The target is a copper-transporting P-type ATPase from Bacillota, or possibly a single domain of it. The site spans helices, loops and strands, with many acidic side chains alongside glycines, a lysine and a histidine.

Target sequence: MLKKILIEGMSCNKCVAHVKEALEELKDAKSIEVNLQEKYAKVDTTSDDEEIKEKIDDAGYDVISIDNL

Starting minibinder, 85 residues: SIIDRLRKLLKKQMPRAPPRAVDEIIRLIREFLDAVRRRASHQEILERRRAVVRAMRKHFKKYGTKKGFRKVFDRVVWAIDQLSQ

Backbone model:
């Protein structure tokens, strides 16, 4: 399912790379997009929202919301 | 040194934290920087980042603020970026 994740704490291009790496750890993750200017990520995954939040939290960033697209 | 600066910043952002809390975070940051310096595997680098973040979240929840966490972690990310160039 395609998810849009609003993320706080992404302040630089290196932060974008770390968020992308975290999302690559999700089950069947594909179509990963991270947008620094708009402070969101998108991913198609079979992982649930709690796992998504945990991966981003463990990367050092904060999830504001997760929406199904 | 970057470690000395990070220790000072941690103490500023968590002034009530016991020395052991600051020492734990600094030890984990050293291990993370060292892994990046050594060009360790992608998996080891992810595990080292996770350890720093979890320790920082634990202690900042008790002794710090969200803003303080961000200041320290952004400095760590900056240090990692310098080593990766």
């Amino acid at each position: 399912m395609l998810k849009k994740i609003l993320i706080e704490g992404m302040s630089c291009n290196k932060c974008v790379a770390h968020v992308k790496e975290a999302l690559e750890e999700l089950k069947d993750a594909k179509s990963i997009e991270v947008n620094l200017q708009e402070k969101y990520a998108k991913v198609d995954t079979t992982s649930d929202d709690e796992e998504i939040k945990e991966k981003i939290d463990d990367a050092g960033y904060d999830v504001i919301s997760i929406d199904n697209l | 040194s970057i470690i000395d600066r990070l220790r000072k910043l941690l103490k500023k952002q968590m002034p009530r934290a016991p020395p052991r809390a600051v020492d734990e975070i600094i030890r984990l940051i050293r291990e993370f920087l060292d892994a990046v310096r050594r060009r360790a595997s992608h998996q080891e680098i992810l595990e080292r980042r996770r350890a720093v973040v979890r320790a920082m979240r634990k202690h900042f929840k008790k002794y710090g603020t969200k803003k303080g966490f961000r200041k320290v972690f952004d400095r760590v990310v900056w240090a990692i970026d310098q080593l990766s160039q």

All structures and outcomes here come from computation, and none has been measured in the laboratory. Each trial makes a substitution in the current lead, the best binder so far.

Binder F69, in helix 4, only grazes target G60. What does F69->T do?

Prediction: Computed binding goes down. The model cannot place the variant reliably, and so light a contact hardly explains the loss; perhaps the ring also supports the binder's fold.

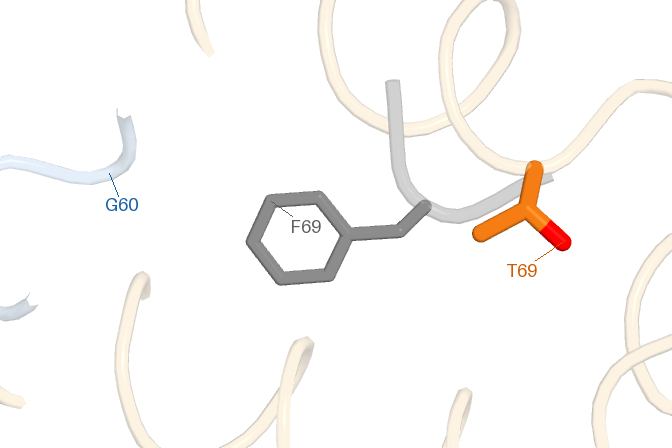
F69->T overlaid on the earlier pose near target G60, with the old side chain gray, the new one orange and the target blue. These views use one predicted model apiece and draw its polar contacts as dashes; some don't hold up in repeat predictions, and the text doesn't count them.

H42, in helix 3, brushes target E21. How does H42->K fare?

Prediction: It is predicted to strengthen binding and becomes the current lead. Lysine lies against target E21 and forms a salt bridge with E24, so its reach and positive charge probably suit this acidic patch.

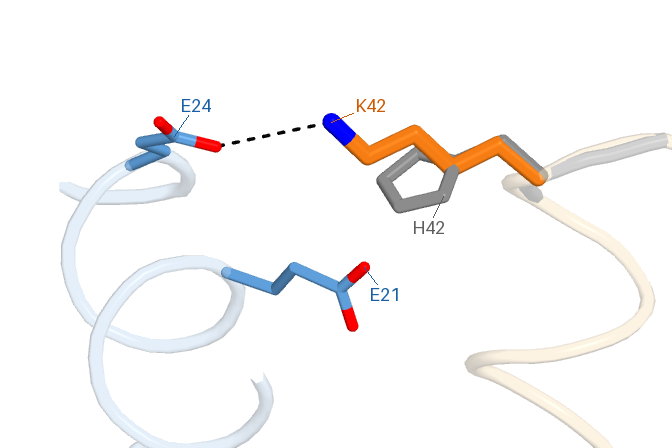
H42->K with target E21 and E24.

R70, in helix 4, rests on target G9, hydrogen-bonds to the G60 backbone and pairs with D62. What follows from R70->I?

Prediction: The variant is far less likely to bind, by the model. No dependable pose emerges, plausibly because isoleucine's side chain offers neither charge nor hydrogen bonding.

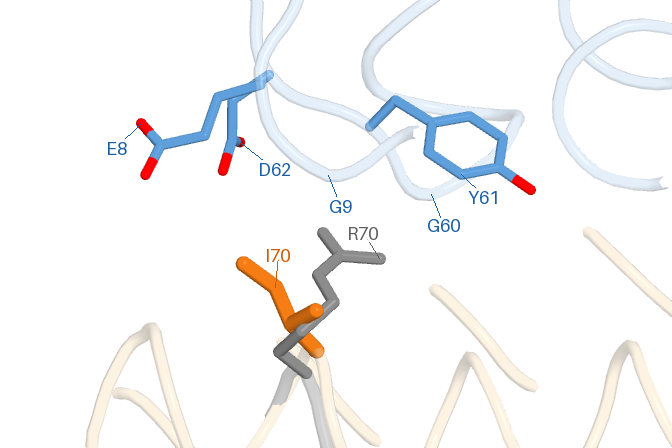
R70->I with target G9, G60 and D62.

V53, in helix 3, sits against target D58 and G60. What about V53->A?

Prediction: Computed binding drops sharply. The binder's placement becomes uncertain, and alanine may be too short to fill the space against the target.

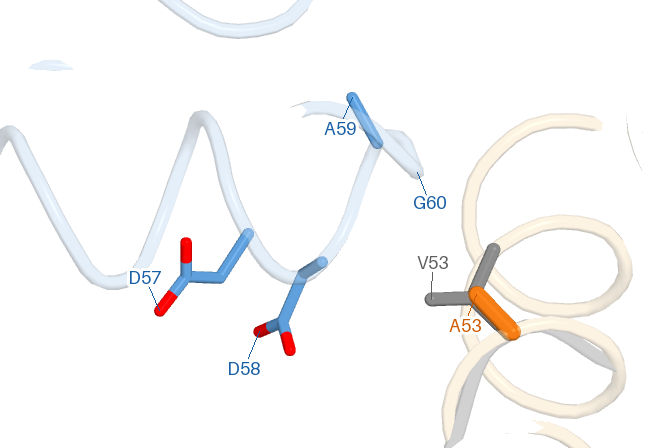
V53->A overlaid on the earlier pose, with target D58, A59 and G60.

R57, in helix 3, leans on target D57, hydrogen-bonds to the backbones of D57 and Y61, and forms a salt bridge with D62. How does R57->H compare?

Prediction: It is far inferior by the score, with no trustworthy pose. Histidine, shorter and mostly neutral, probably cannot span the same partners.

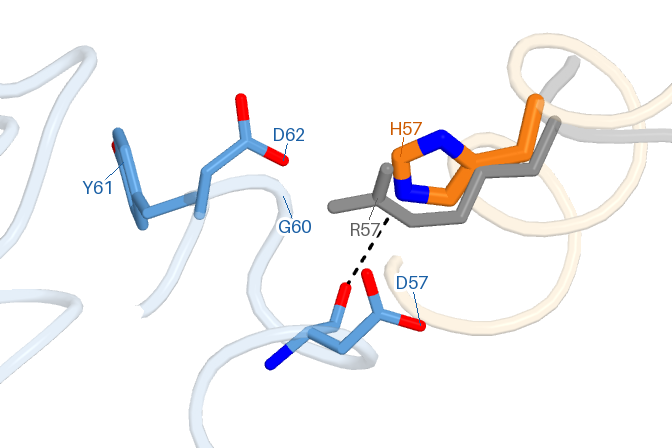
R57->H with target D57, Y61 and D62.

R39, in a binder loop, has no lasting contact with the target. What comes of R39->H?

Prediction: The substitution is predicted to be harmless but no improvement, so R39 stays. Histidine finds no steady partner either, consistent with a position outside the interface.

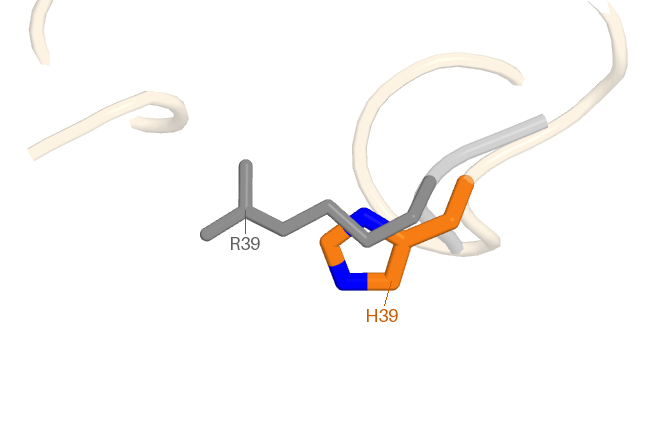
R39->H, with no target residue near enough to draw.

R50, in helix 3, presses against target D58 and pairs with its charge. What does R50->K bring?

Prediction: Computed binding goes up, and K50 joins K42 in the current lead. The new lysine pairs with target E25 instead, though it lies near the like charge of target K55. Salt bridges from binder K42 to target E24 and binder R54 to target E54 disappear, so the contacts alone do not explain the gain.

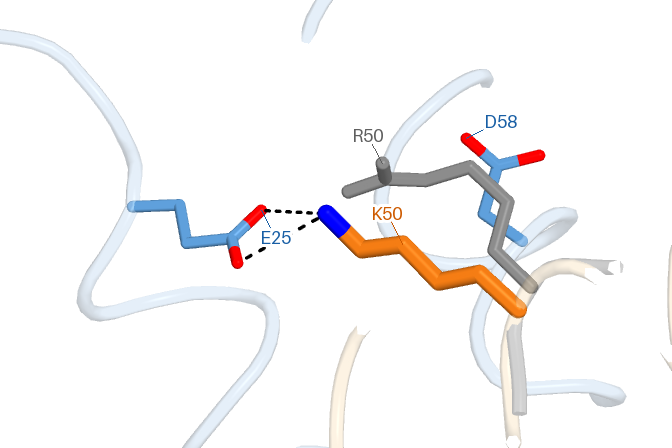
R50->K with target E25 and D58.

Binder R54, in helix 3, still forms a salt bridge with target D58. What happens with R54->A?

Prediction: It is predicted to weaken binding greatly. Alanine makes no steady contact, and binder K50 shifts from target E25 to D58. Binder R49 gains contact with target A59, but R70 loses its bridge to target D62 and F73 leaves target Y61. The arginine may therefore hold a wider network in place.

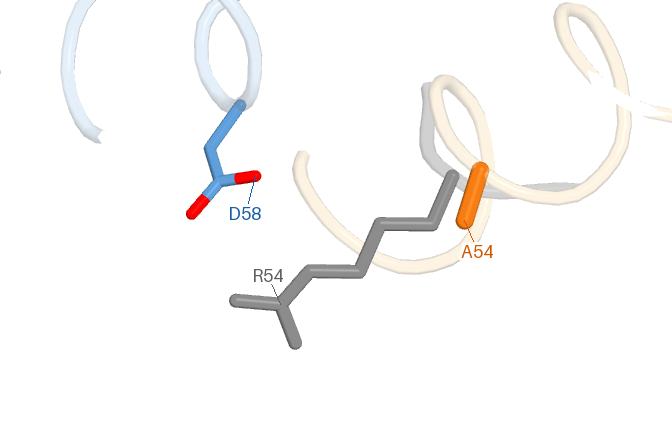
R54->A with target D58.

D81, in helix 4, lightly touches target K14. Where does D81->N leave the design?

Prediction: The design is much less likely to bind, by the model. Asparagine touches K14 just as lightly, so the contacts give no explanation, though lost attraction to the lysine's charge might contribute.

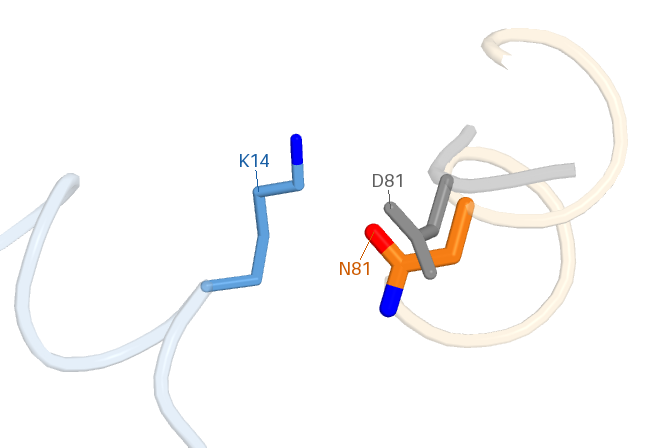
D81->N with target K14.

Back at R70, which meets target G9, G60 and D62, what does R70->N do?

Prediction: Computed binding falls steeply, and the pose is unresolved. With asparagine faring like isoleucine, the position seems to need arginine's length and charge, beyond mere polarity.

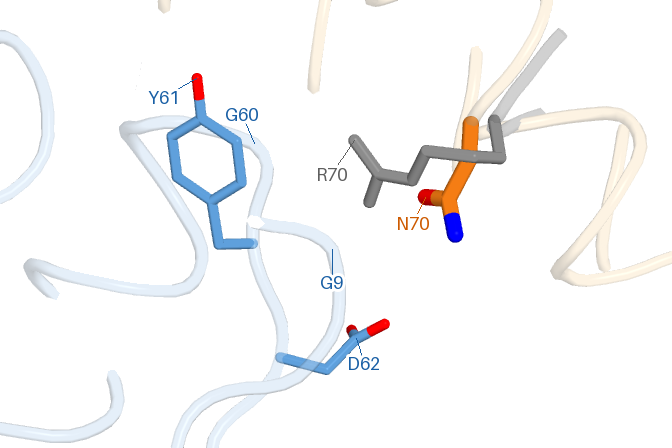
R70->N with target G9, G60 and D62.

L46, in helix 3, just reaches target E25. How does L46->N turn out?

Prediction: It is predicted to be very harmful. Asparagine gains a hydrogen bond to E25, which leaves the loss unexplained; leucine may be stabilizing the helix, a job asparagine does poorly.

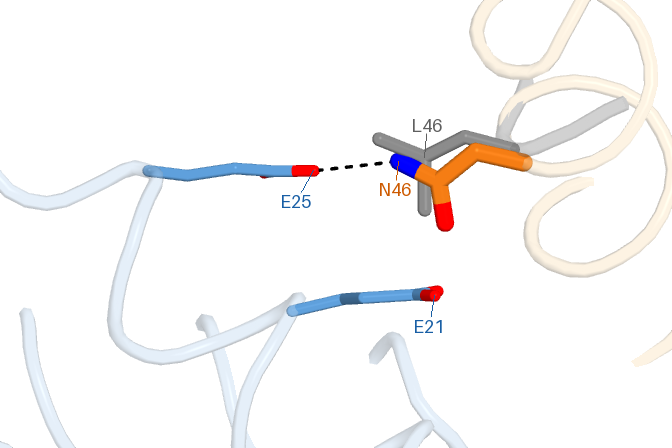
L46->N with target E21 and E25.

Binder R57 engages target D57, Y61 and D62. What if the substitution is R57->F?

Prediction: By the score, this variant is far inferior. Its placement is unreliable, as with histidine, suggesting that a ring cannot stand in for arginine's charged, hydrogen-bonding tip.

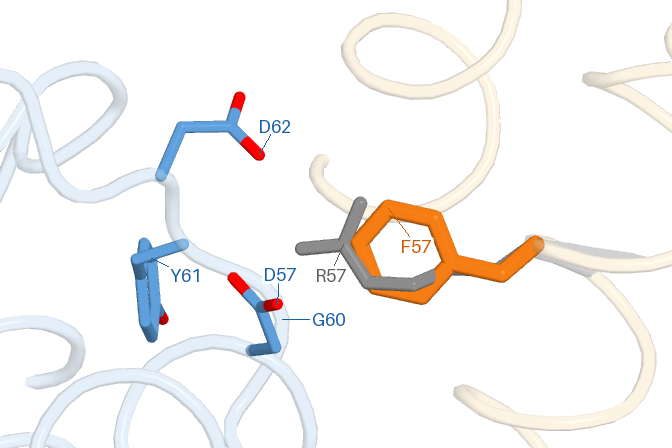
R57->F overlaid on the earlier pose, with target D57, Y61 and D62.

F73, in helix 4, lies across target G60 and Y61. What is the effect of F73->L?

Prediction: Binding is predicted to weaken. Leucine keeps G60 but loses Y61. Binder R70 now touches target Y61 and gives up its D62 salt bridge, while binder D81 settles against target K14. The broad ring probably fits this loop better.

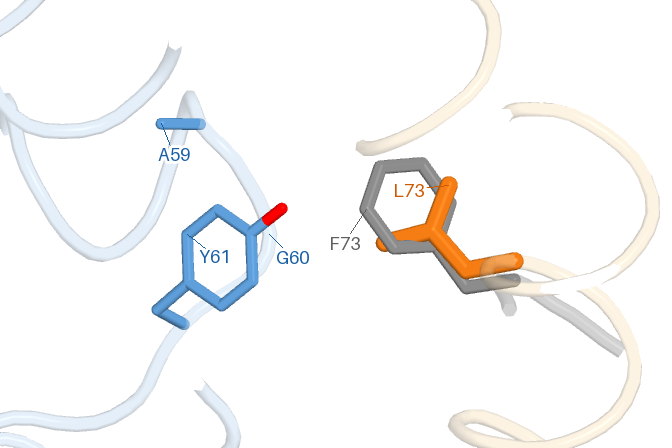
F73->L with target A59, G60 and Y61.

I80, in helix 4, has no persistent partner on the target. What does I80->E change?

Prediction: Computed binding rises greatly, and E80 enters the current lead. Glutamate lies along target K14 and hydrogen-bonds to H18; binder V53 also gains packing with target A59, and binder D81 with target K14. An acid here likely extends the interface over a lysine and histidine that suit it.

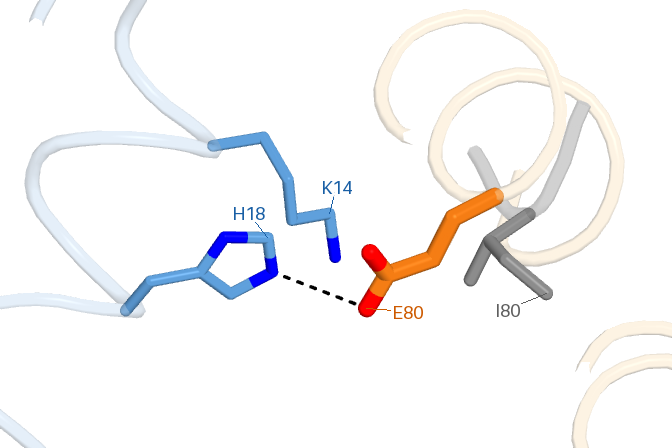
I80->E with target K14 and H18.

Binder D81 now rests against target K14. How does D81->Q perform?

Prediction: Computed binding is about unchanged, and D81 stays. Glutamine keeps the K14 contact, so charge here appears dispensable in this design. The contrast with asparagine could reflect the arrival of E80 or glutamine's better fit to a helix.

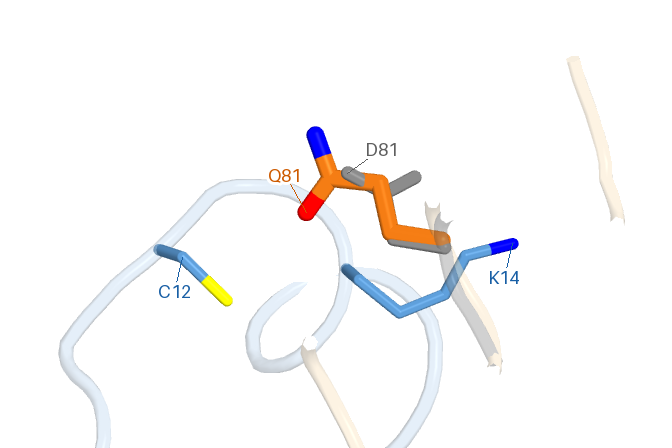
D81->Q with target C12 and K14.

Binder E80 contacts target K14 and hydrogen-bonds to H18. What results from E80->D?

Prediction: The variant is inferior by the score. Aspartate keeps those contacts and adds a salt bridge to target K14, which also gains a hydrogen bond from binder S84. However, binder V53 loses target A59, and binder K50 nears target K55. The shorter side chain may reach its partners at a cost to the fit elsewhere.

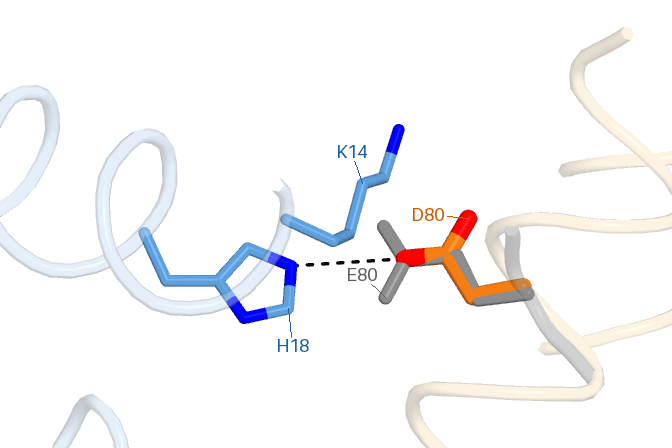
E80->D with target K14 and H18.

The best design overall carries H42->K, R50->K and I80->E. It has a confidently modelled interface and is far superior to the start by the score.

Final sequence: SIIDRLRKLLKKQMPRAPPRAVDEIIRLIREFLDAVRRRASKQEILERRKAVVRAMRKHFKKYGTKKGFRKVFDRVVWAEDQLSQ

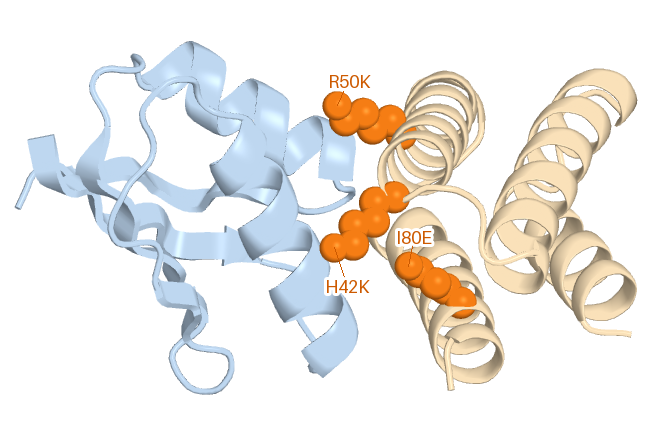
The final complex, with the target pale blue, the binder pale orange and side chains that differ from the start as orange spheres.

What does this target want from a binder? The predictions favor arginines at binder positions 57 and 70, reaching target D62 and nearby backbone, and at 54, pairing with target D58. Along the acidic helix bearing target E21 and E25, they favor lysines at binder 42 and 50, alongside the untested R49. Over target G60 they prefer close nonpolar packing from V53, F69 and F73, and facing target K14 and H18 they prefer glutamate at 80 to aspartate or isoleucine.

The model tolerates histidine at binder 39 and glutamine at 81. It disfavors uncharged replacements for the tested interface arginines, smaller side chains over target G60, and asparagine at helical positions 46 and 81.